The target is a bacterial nucleotidyltransferase domain-containing protein.

Target sequence: MIKQKYQKELNKLSKQIIENYKPEKIILFGSLANGKIGEDSDIDLLVVKNTKKDYWQRVKDISKAIGNISIDVPKDIINITPKELKHRLSIGDYFVKDIINHGKVIYEKH

Starting nanobody, numbered sequentially along the chain: EVQLVESGGGLVQAGGSLRLSCVASGIIDEDSIQAWYRQPPGNERDWVATIMGDSPYYADSVKGRFTVSRDNAKNTLYLQMNSLEPEDTATYYCWDFENNIWGQGTLVTVSS

The predicted pose of the binder on its target:
């Protein structure tokens, strides 16, 4: 079933990120967070980690954290630091604000 | 249509315990993603815990005091709440990825 397929892939992807990248927060957003899951849906995650590394190094680190595990659905992983998140919200970034207001936190560590 | 039903809330004195249940009409298995949230009076809904398969994760404010678990045969998610504090007073909601529906919630009131 389509929802169960996306759930399996989200579980697999999230565990890899939690265990190997060790973020402070993961927020599910987009169609999966809204329950409108279709064959063209993406797994949309906002991954928050407190680090001094720049954006592209964080992309590499997340890619390493996922490793060789096969994710059979499209994914869109947006990485951000707490400072960047606070800044984006302070300047009224509607995309980030929408994720915060309508997304589902599935993991948080302080 | 699948629905989530939370229960087990009530009034309890500080230091007490409650066990919340969330019954889903769907199938719960080792791939399931389910979570508990709470909304304190006059405040926003906060994340409490997520269980991904057999792997539980907790907000720092409840770590060591709350335990999330599930019984796949009963399609039921549990939240065992120990050492309750007045700050734990909230309406507790469960969320299940497959269903993506909030129930009506169950009120927990912790008196000092």

Every structure and binding effect described here comes from computation, not measurement.

The first step puts phenylalanine in place of the binder's Gly53, a CDR2 residue that grazes the target's Asn11. Does predicted binding rise? No, it falls sharply, and the starting design remains the incumbent, the best so far. No reliable pose emerges, perhaps because a bulky ring fits poorly against this polar spot.

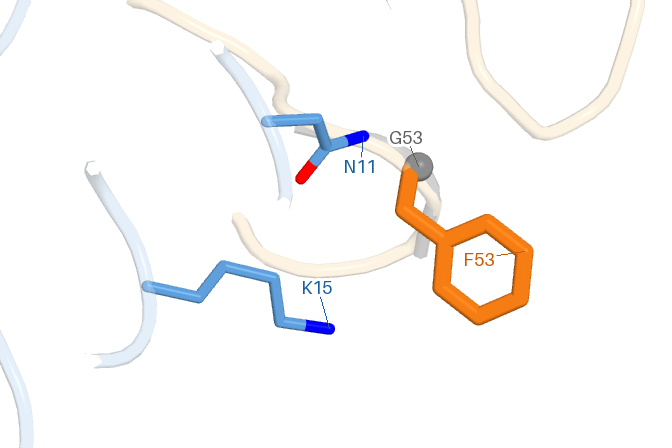
Phenylalanine in place of Gly53 near the target's Asn11 and Lys15, with the old side chain gray, the new one orange and target residues blue. The close-ups each come from a single predicted structure, whose polar contacts are dashed; the discussion ignores those that don't recur across predictions.

In CDR3, Trp95 rests on the target's Lys104 and Ile106. What happens to predicted affinity with glycine in its place? It rises greatly, making this the incumbent. Gly95 has no lasting contact, but the binder's Phe97 now lies on those same target residues, and its Tyr57 gains a hydrogen bond to the target's Glu19. The rings at 95 and 97 may have been crowding each other.

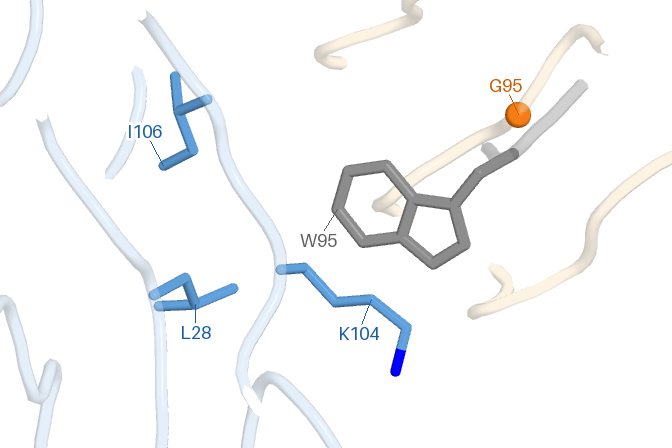
Glycine in place of Trp95, with the target's Leu28, Lys104 and Ile106.

Phe97 now packs against the target's Leu28, Lys104 and Ile106, while its backbone bonds to Gln7. Does glutamine in its place reduce predicted affinity? Yes, severely, and the model cannot place the binder with confidence. With the tryptophan already gone, this largely hydrophobic patch probably lacks cover.

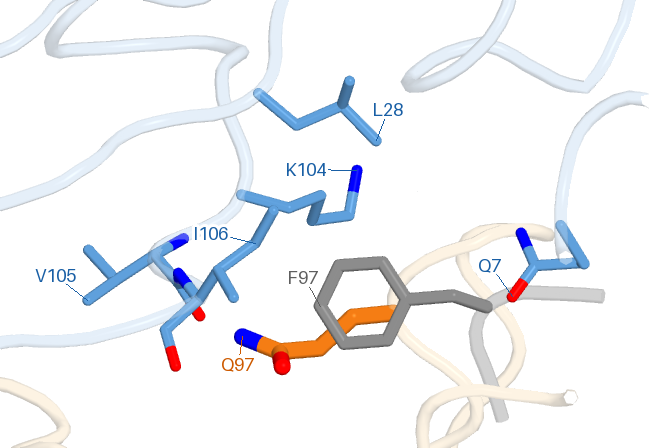
Glutamine in place of Phe97, overlaid on the earlier pose, by the target's Leu28, Lys104 and Ile106.

How does aspartate in place of Gly53, which barely reaches the target's Asn11, affect modelled binding? Favorably, and the change joins Gly95 in the incumbent. Asp53 hydrogen-bonds to the target's Asn11 and forms a salt bridge with Lys15. A short acid seems to suit these partners, enough to offset the contacts that the binder's Met52 gives up.

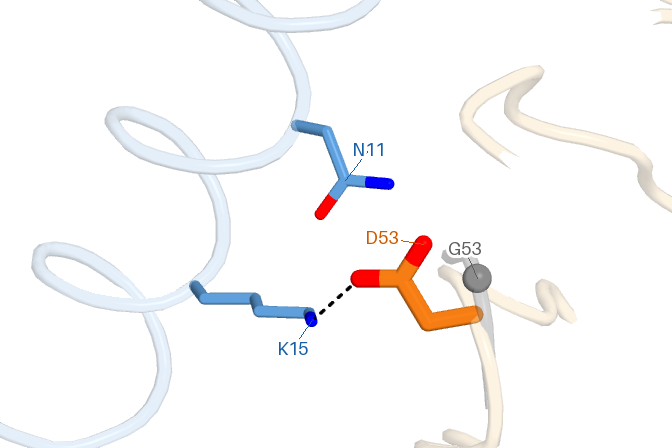
Aspartate in place of Gly53, with the target's Asn11 and Lys15.

Ile33 in CDR1 touches the target's Leu10 and Asn11 and makes a backbone bond to Gln7. Is binding predicted to rise with leucine in its place? No, it falls. Leu33 trades Asn11 for the target's Ile106, and the binder's Asp60 loses a salt bridge to the target's Lys109. The different branching may shift how the nanobody sits.

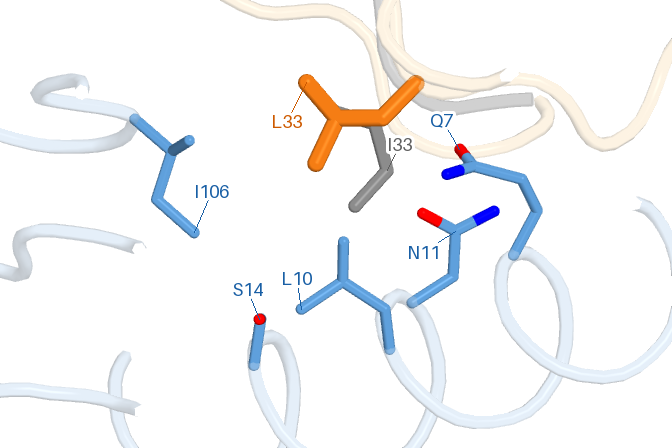
Leucine in place of Ile33, near the target's Gln7, Leu10, Asn11 and Ile106.

Glu98 in CDR3 leans on the target's Gln7. How does predicted affinity respond to glutamine in its place? It holds about steady, so the incumbent stays. Gln98 also reaches the target's Lys3 and Gln4, but the neighboring binder residues lose hydrogen bonds. The negative charge appears dispensable.

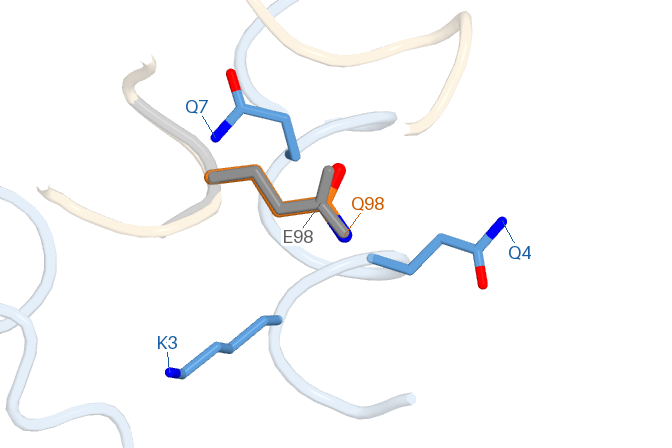
Glutamine in place of Glu98, with the target's Lys3, Gln4 and Gln7.

The next step puts histidine in place of Asp29, asparagine in place of Asp31, arginine in place of Tyr57 and methionine in place of Phe97. On the target, Asp29 touches Gln4, Asp31 meets Lys8 and Asn11, Tyr57 meets Ile18, Glu19 and Tyr107, and Phe97 covers the Leu28 patch. Do these changes reduce predicted affinity? Yes, greatly, leaving no dependable pose. Losing both aromatic rings is a plausible cause, though no change is isolated.

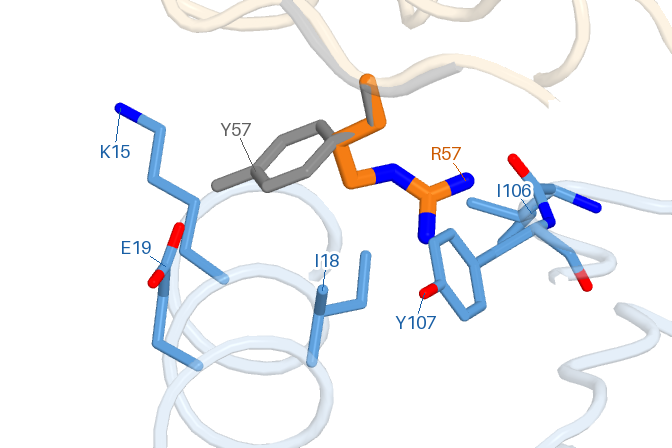
Arginine in place of Tyr57, overlaid on the earlier pose, near the target's Ile18, Glu19 and Tyr107.

Now take leucine in place of Ile33, alanine in place of Ser55, tryptophan in place of Gly95 and glutamine in place of Glu98. Ile33 and Glu98 both meet the target's Gln7, Ser55 in CDR2 brushes its Lys15, and Gly95 has no stable partner. What is the expected impact on binding? Strongly negative. Trp95 reaches the target's Lys104 but not Ile106, and the binder's Asp60 loses its bonds to the target's Lys109. Renewed crowding with Phe97 could contribute, as could the leucine.

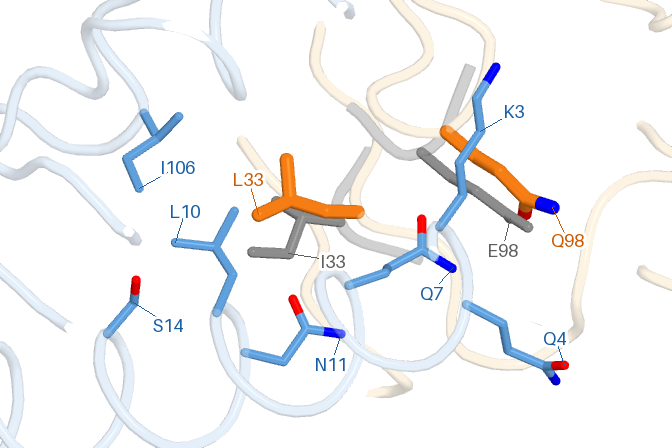
Leucine in place of Ile33 and glutamine in place of Glu98, around the target's Gln7 and Leu10.

Consider glutamate in place of Asp29, serine in place of Asp31, threonine in place of Ala59 and methionine in place of Phe97. The aspartates meet the target's Gln4, Lys8 and Asn11, Ala59 skims its Glu108 and Lys109, and Phe97 lies on its Leu28 patch. Does modelled binding rise? No, it drops steeply, and the pose is uncertain. Position 97 again lacks a ring beside Gly95, but the other changes may share the blame.

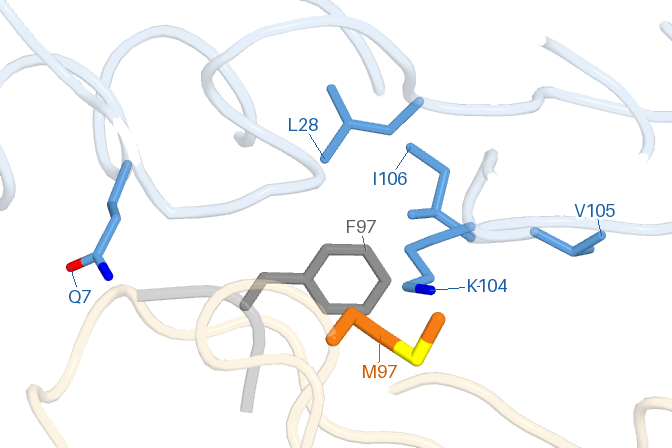
Methionine in place of Phe97, by the target's Leu28, Lys104 and Ile106.

Asn99 in CDR3 hydrogen-bonds to the target's Lys3. What does aspartate in its place do to predicted affinity? It falls a long way, with no trustworthy pose. An acid beside a lysine looks attractive, so the contacts do not explain this.

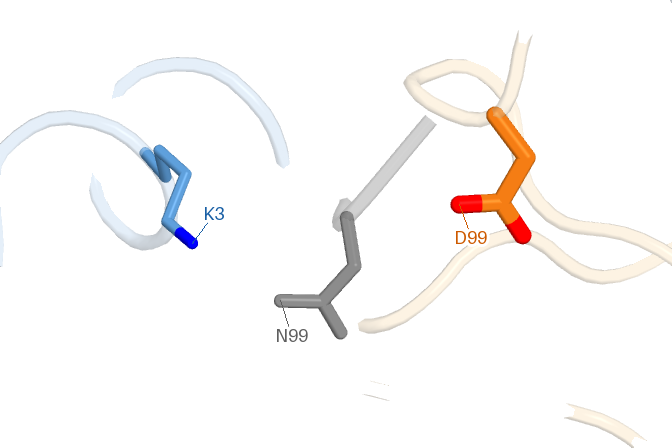
Aspartate in place of Asn99, overlaid on the earlier pose, with the target's Lys3.

Phe97 still covers the target's Leu28, Lys104 and Ile106. With Asp53 now present, does glutamine in place of Phe97 reduce predicted affinity? Yes, heavily, and again no convincing pose appears. The salt bridge in CDR2 apparently cannot make up for an uncovered patch.

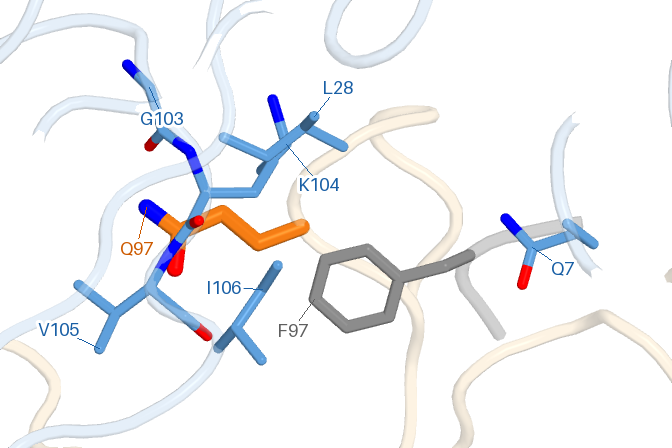
Glutamine in place of Phe97, overlaid on the earlier pose, near the target's Gln7, Leu28, Lys104 and Ile106.

Gln34 in CDR1 makes no consistent contact with the target. How does methionine in its place affect computed binding? Very unfavorably. Met34 makes none either, so the cause may lie within the nanobody itself.

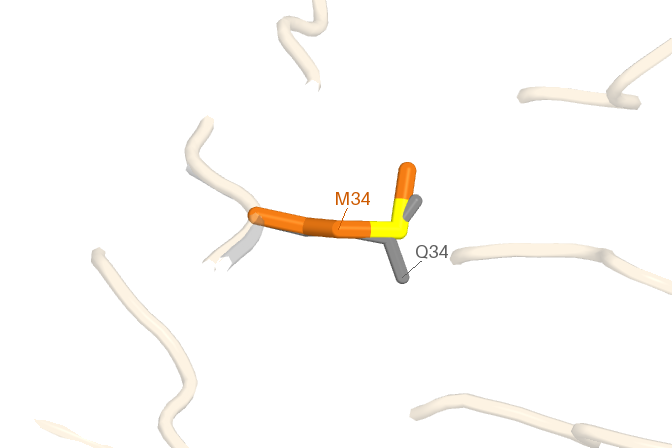
Methionine in place of Gln34, with no target residue close enough to draw.

Ser55 lightly touches the target's Lys15. Does predicted binding rise with threonine in its place? No, it stays roughly flat, and serine is kept. Thr55 only brushes the target's Lys15 and Glu19, suggesting that an extra methyl matters little at this edge.

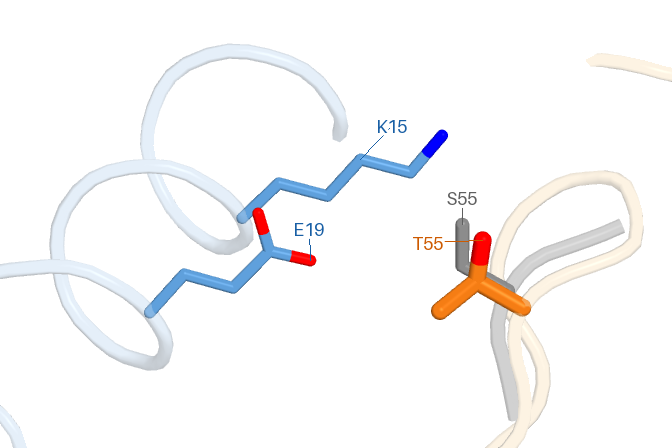
Threonine in place of Ser55, with the target's Lys15 and Glu19.

Another step puts lysine in place of Asp31, asparagine in place of Asp53, and serine in place of both Glu98 and Asn100. On the target, these meet Lys8 and Asn11, Asn11 and Lys15, Gln7, and the Asn34–Gly35 stretch, respectively. How does predicted affinity change? It falls sharply, and the binder finds no settled position. Removing acids and adding a lysine probably suits this lysine-rich surface poorly, though the effects cannot be separated.

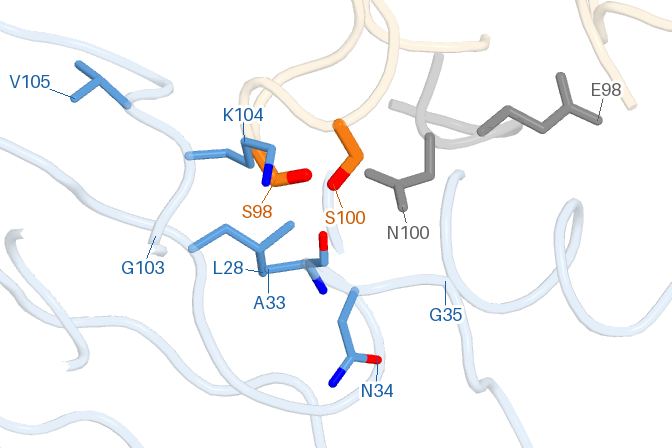
Serine in place of Glu98 and Asn100, overlaid on the earlier pose, near the target's Asn34, Gly35 and Lys104.

Tyr57 in CDR2 packs against the target's Ile18 and Tyr107 and hydrogen-bonds to Glu19. Does phenylalanine in its place reduce predicted affinity? Yes, by a lot. The ring keeps its packing, but the bond to Glu19 goes, and the binder's Trp47 and Asp60 lose contacts too. The hydroxyl likely helps hold this side of the interface in register.

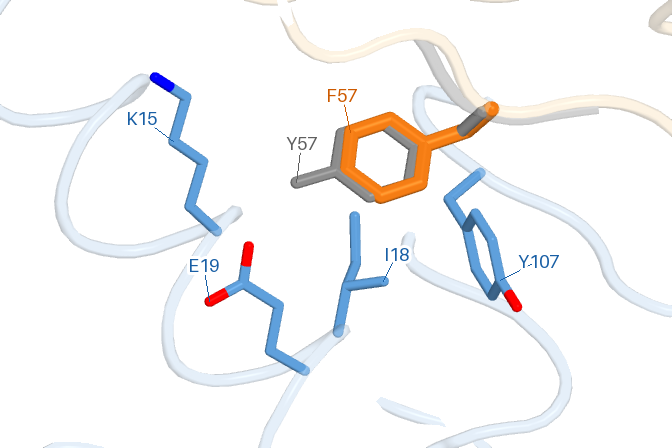
Phenylalanine in place of Tyr57, with the target's Ile18, Glu19 and Tyr107.

Next come tyrosine in place of Asp29, glutamate in place of Asp31, alanine in place of Ser32 and aspartate in place of Glu98. The old residues line the target's first helix at Gln4, Gln7, Lys8 and Asn11. What is the predicted impact on binding? Heavily negative. Glu31 and Asp98 gain hydrogen bonds to the target's Gln4 and Gln7, but the binder's Trp47 and Asp60 lose theirs to the target's Ile106 and Lys109. Gains at one end may cost the fit at the other.

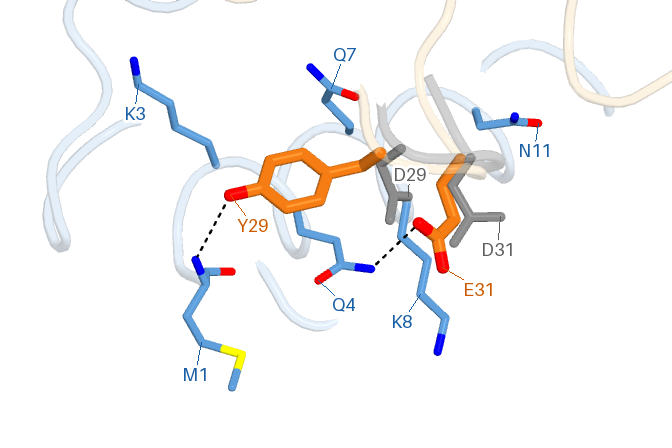
Glutamate in place of Asp31 and tyrosine in place of Asp29, near the target's Lys3, Gln4 and Lys8.

Asn100 in CDR3 bonds to the backbone of the target's Asn34 and rests on Gly35. Does computed binding rise with leucine in its place? No, it falls markedly. Leu100 packs against the target's Leu32, Gly35 and Ile37, but its side chain cannot hydrogen-bond. That polar link seems worth more than the added hydrophobic contact.

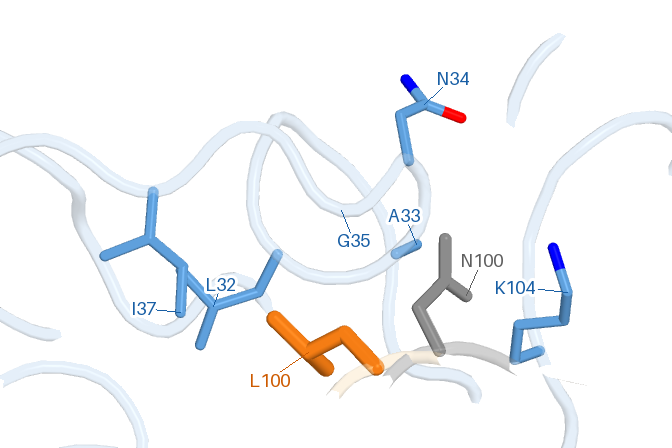
Leucine in place of Asn100, by the target's Leu32, Asn34, Gly35 and Ile37.

Ser32 in CDR1 just grazes the target's Gln7. What becomes of predicted affinity with glutamine in its place? It drops a great deal. Gln32 presses on Gln7, while the binder's Ile33 loses its backbone bond there and its Asp29 leaves the target's Gln4. The longer side chain may push the loop out of position.

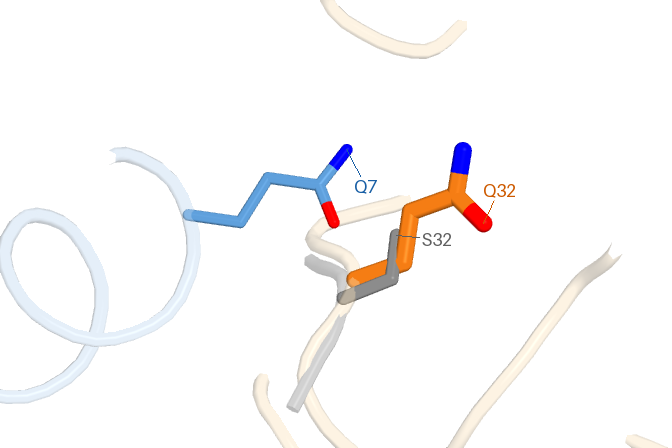
Glutamine in place of Ser32, with the target's Gln7.

Now take alanine in place of Ser55, tryptophan in place of Gly95, and glutamine in place of both Phe97 and Glu98. Ser55 skims the target's Lys15, Gly95 has no steady partner, Phe97 covers the Leu28 patch and Glu98 touches Gln7. Does the combination reduce predicted affinity? No, it raises it, and this becomes the incumbent. Trp95 covers the target's Lys104 and Ile106. Gln97 touches Leu28 and hydrogen-bonds to Gln7 and the Leu32 backbone, and Gln98 also bonds to Gln7. No change earns the credit alone, but glutamine at 97 plausibly works once tryptophan supplies the ring.

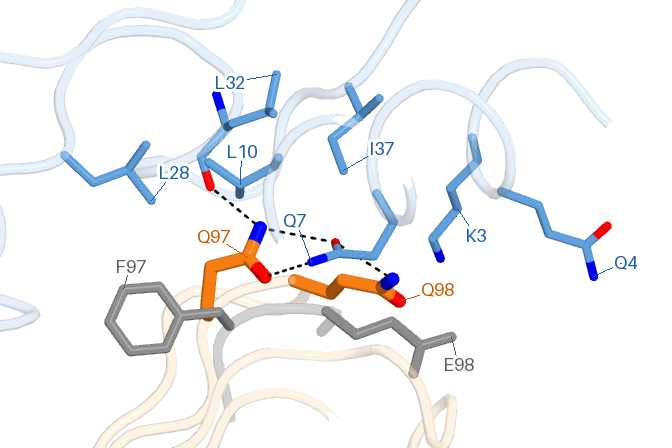
Glutamine in place of Phe97 and Glu98, near the target's Gln7, Leu28 and Leu32.

That design is the best overall, with a confidently modelled interface and predicted binding far above the start. It differs from the starting nanobody by Asp53, Ala55, Gln97 and Gln98.

Final sequence: EVQLVESGGGLVQAGGSLRLSCVASGIIDEDSIQAWYRQPPGNERDWVATIMDDAPYYADSVKGRFTVSRDNAKNTLYLQMNSLEPEDTATYYCWDQQNNIWGQGTLVTVSS

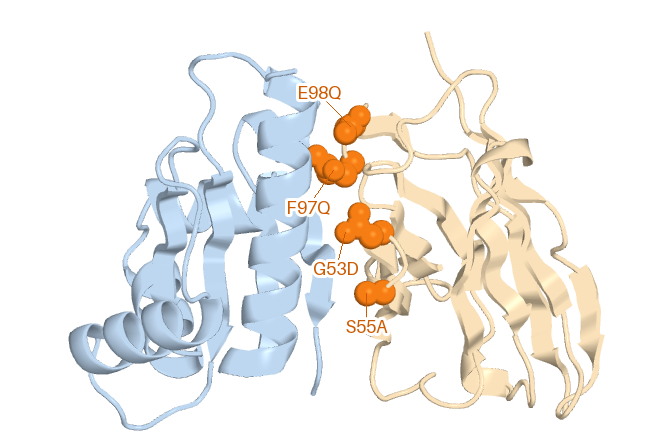
The final complex, with the target pale blue, the binder pale orange and side chains that differ from the start as orange spheres.

The predictions favor a single aromatic ring from binder position 95 or 97 over the target's Lys104 and Ile106, best of all Trp95 accompanied by glutamines at 97 and 98. They favor a short acid at 53 for the target's Asn11 and Lys15, tyrosine at 57 for its Ile18, Glu19 and Tyr107, isoleucine at 33 against its Leu10, and asparagine at 100 beside its Asn34. The binder's Tyr37, Trp47 and Thr50, never varied, bond to the backbone of the target's Val105 and Ile106.

Position 55 appears to tolerate small residues, and 98 does not seem to need a charge. The predictions argue against rings at both 95 and 97 or at neither, phenylalanine at 53 or 57, glutamine at 32, leucine at 33 or 100, methionine at 34 and aspartate at 99.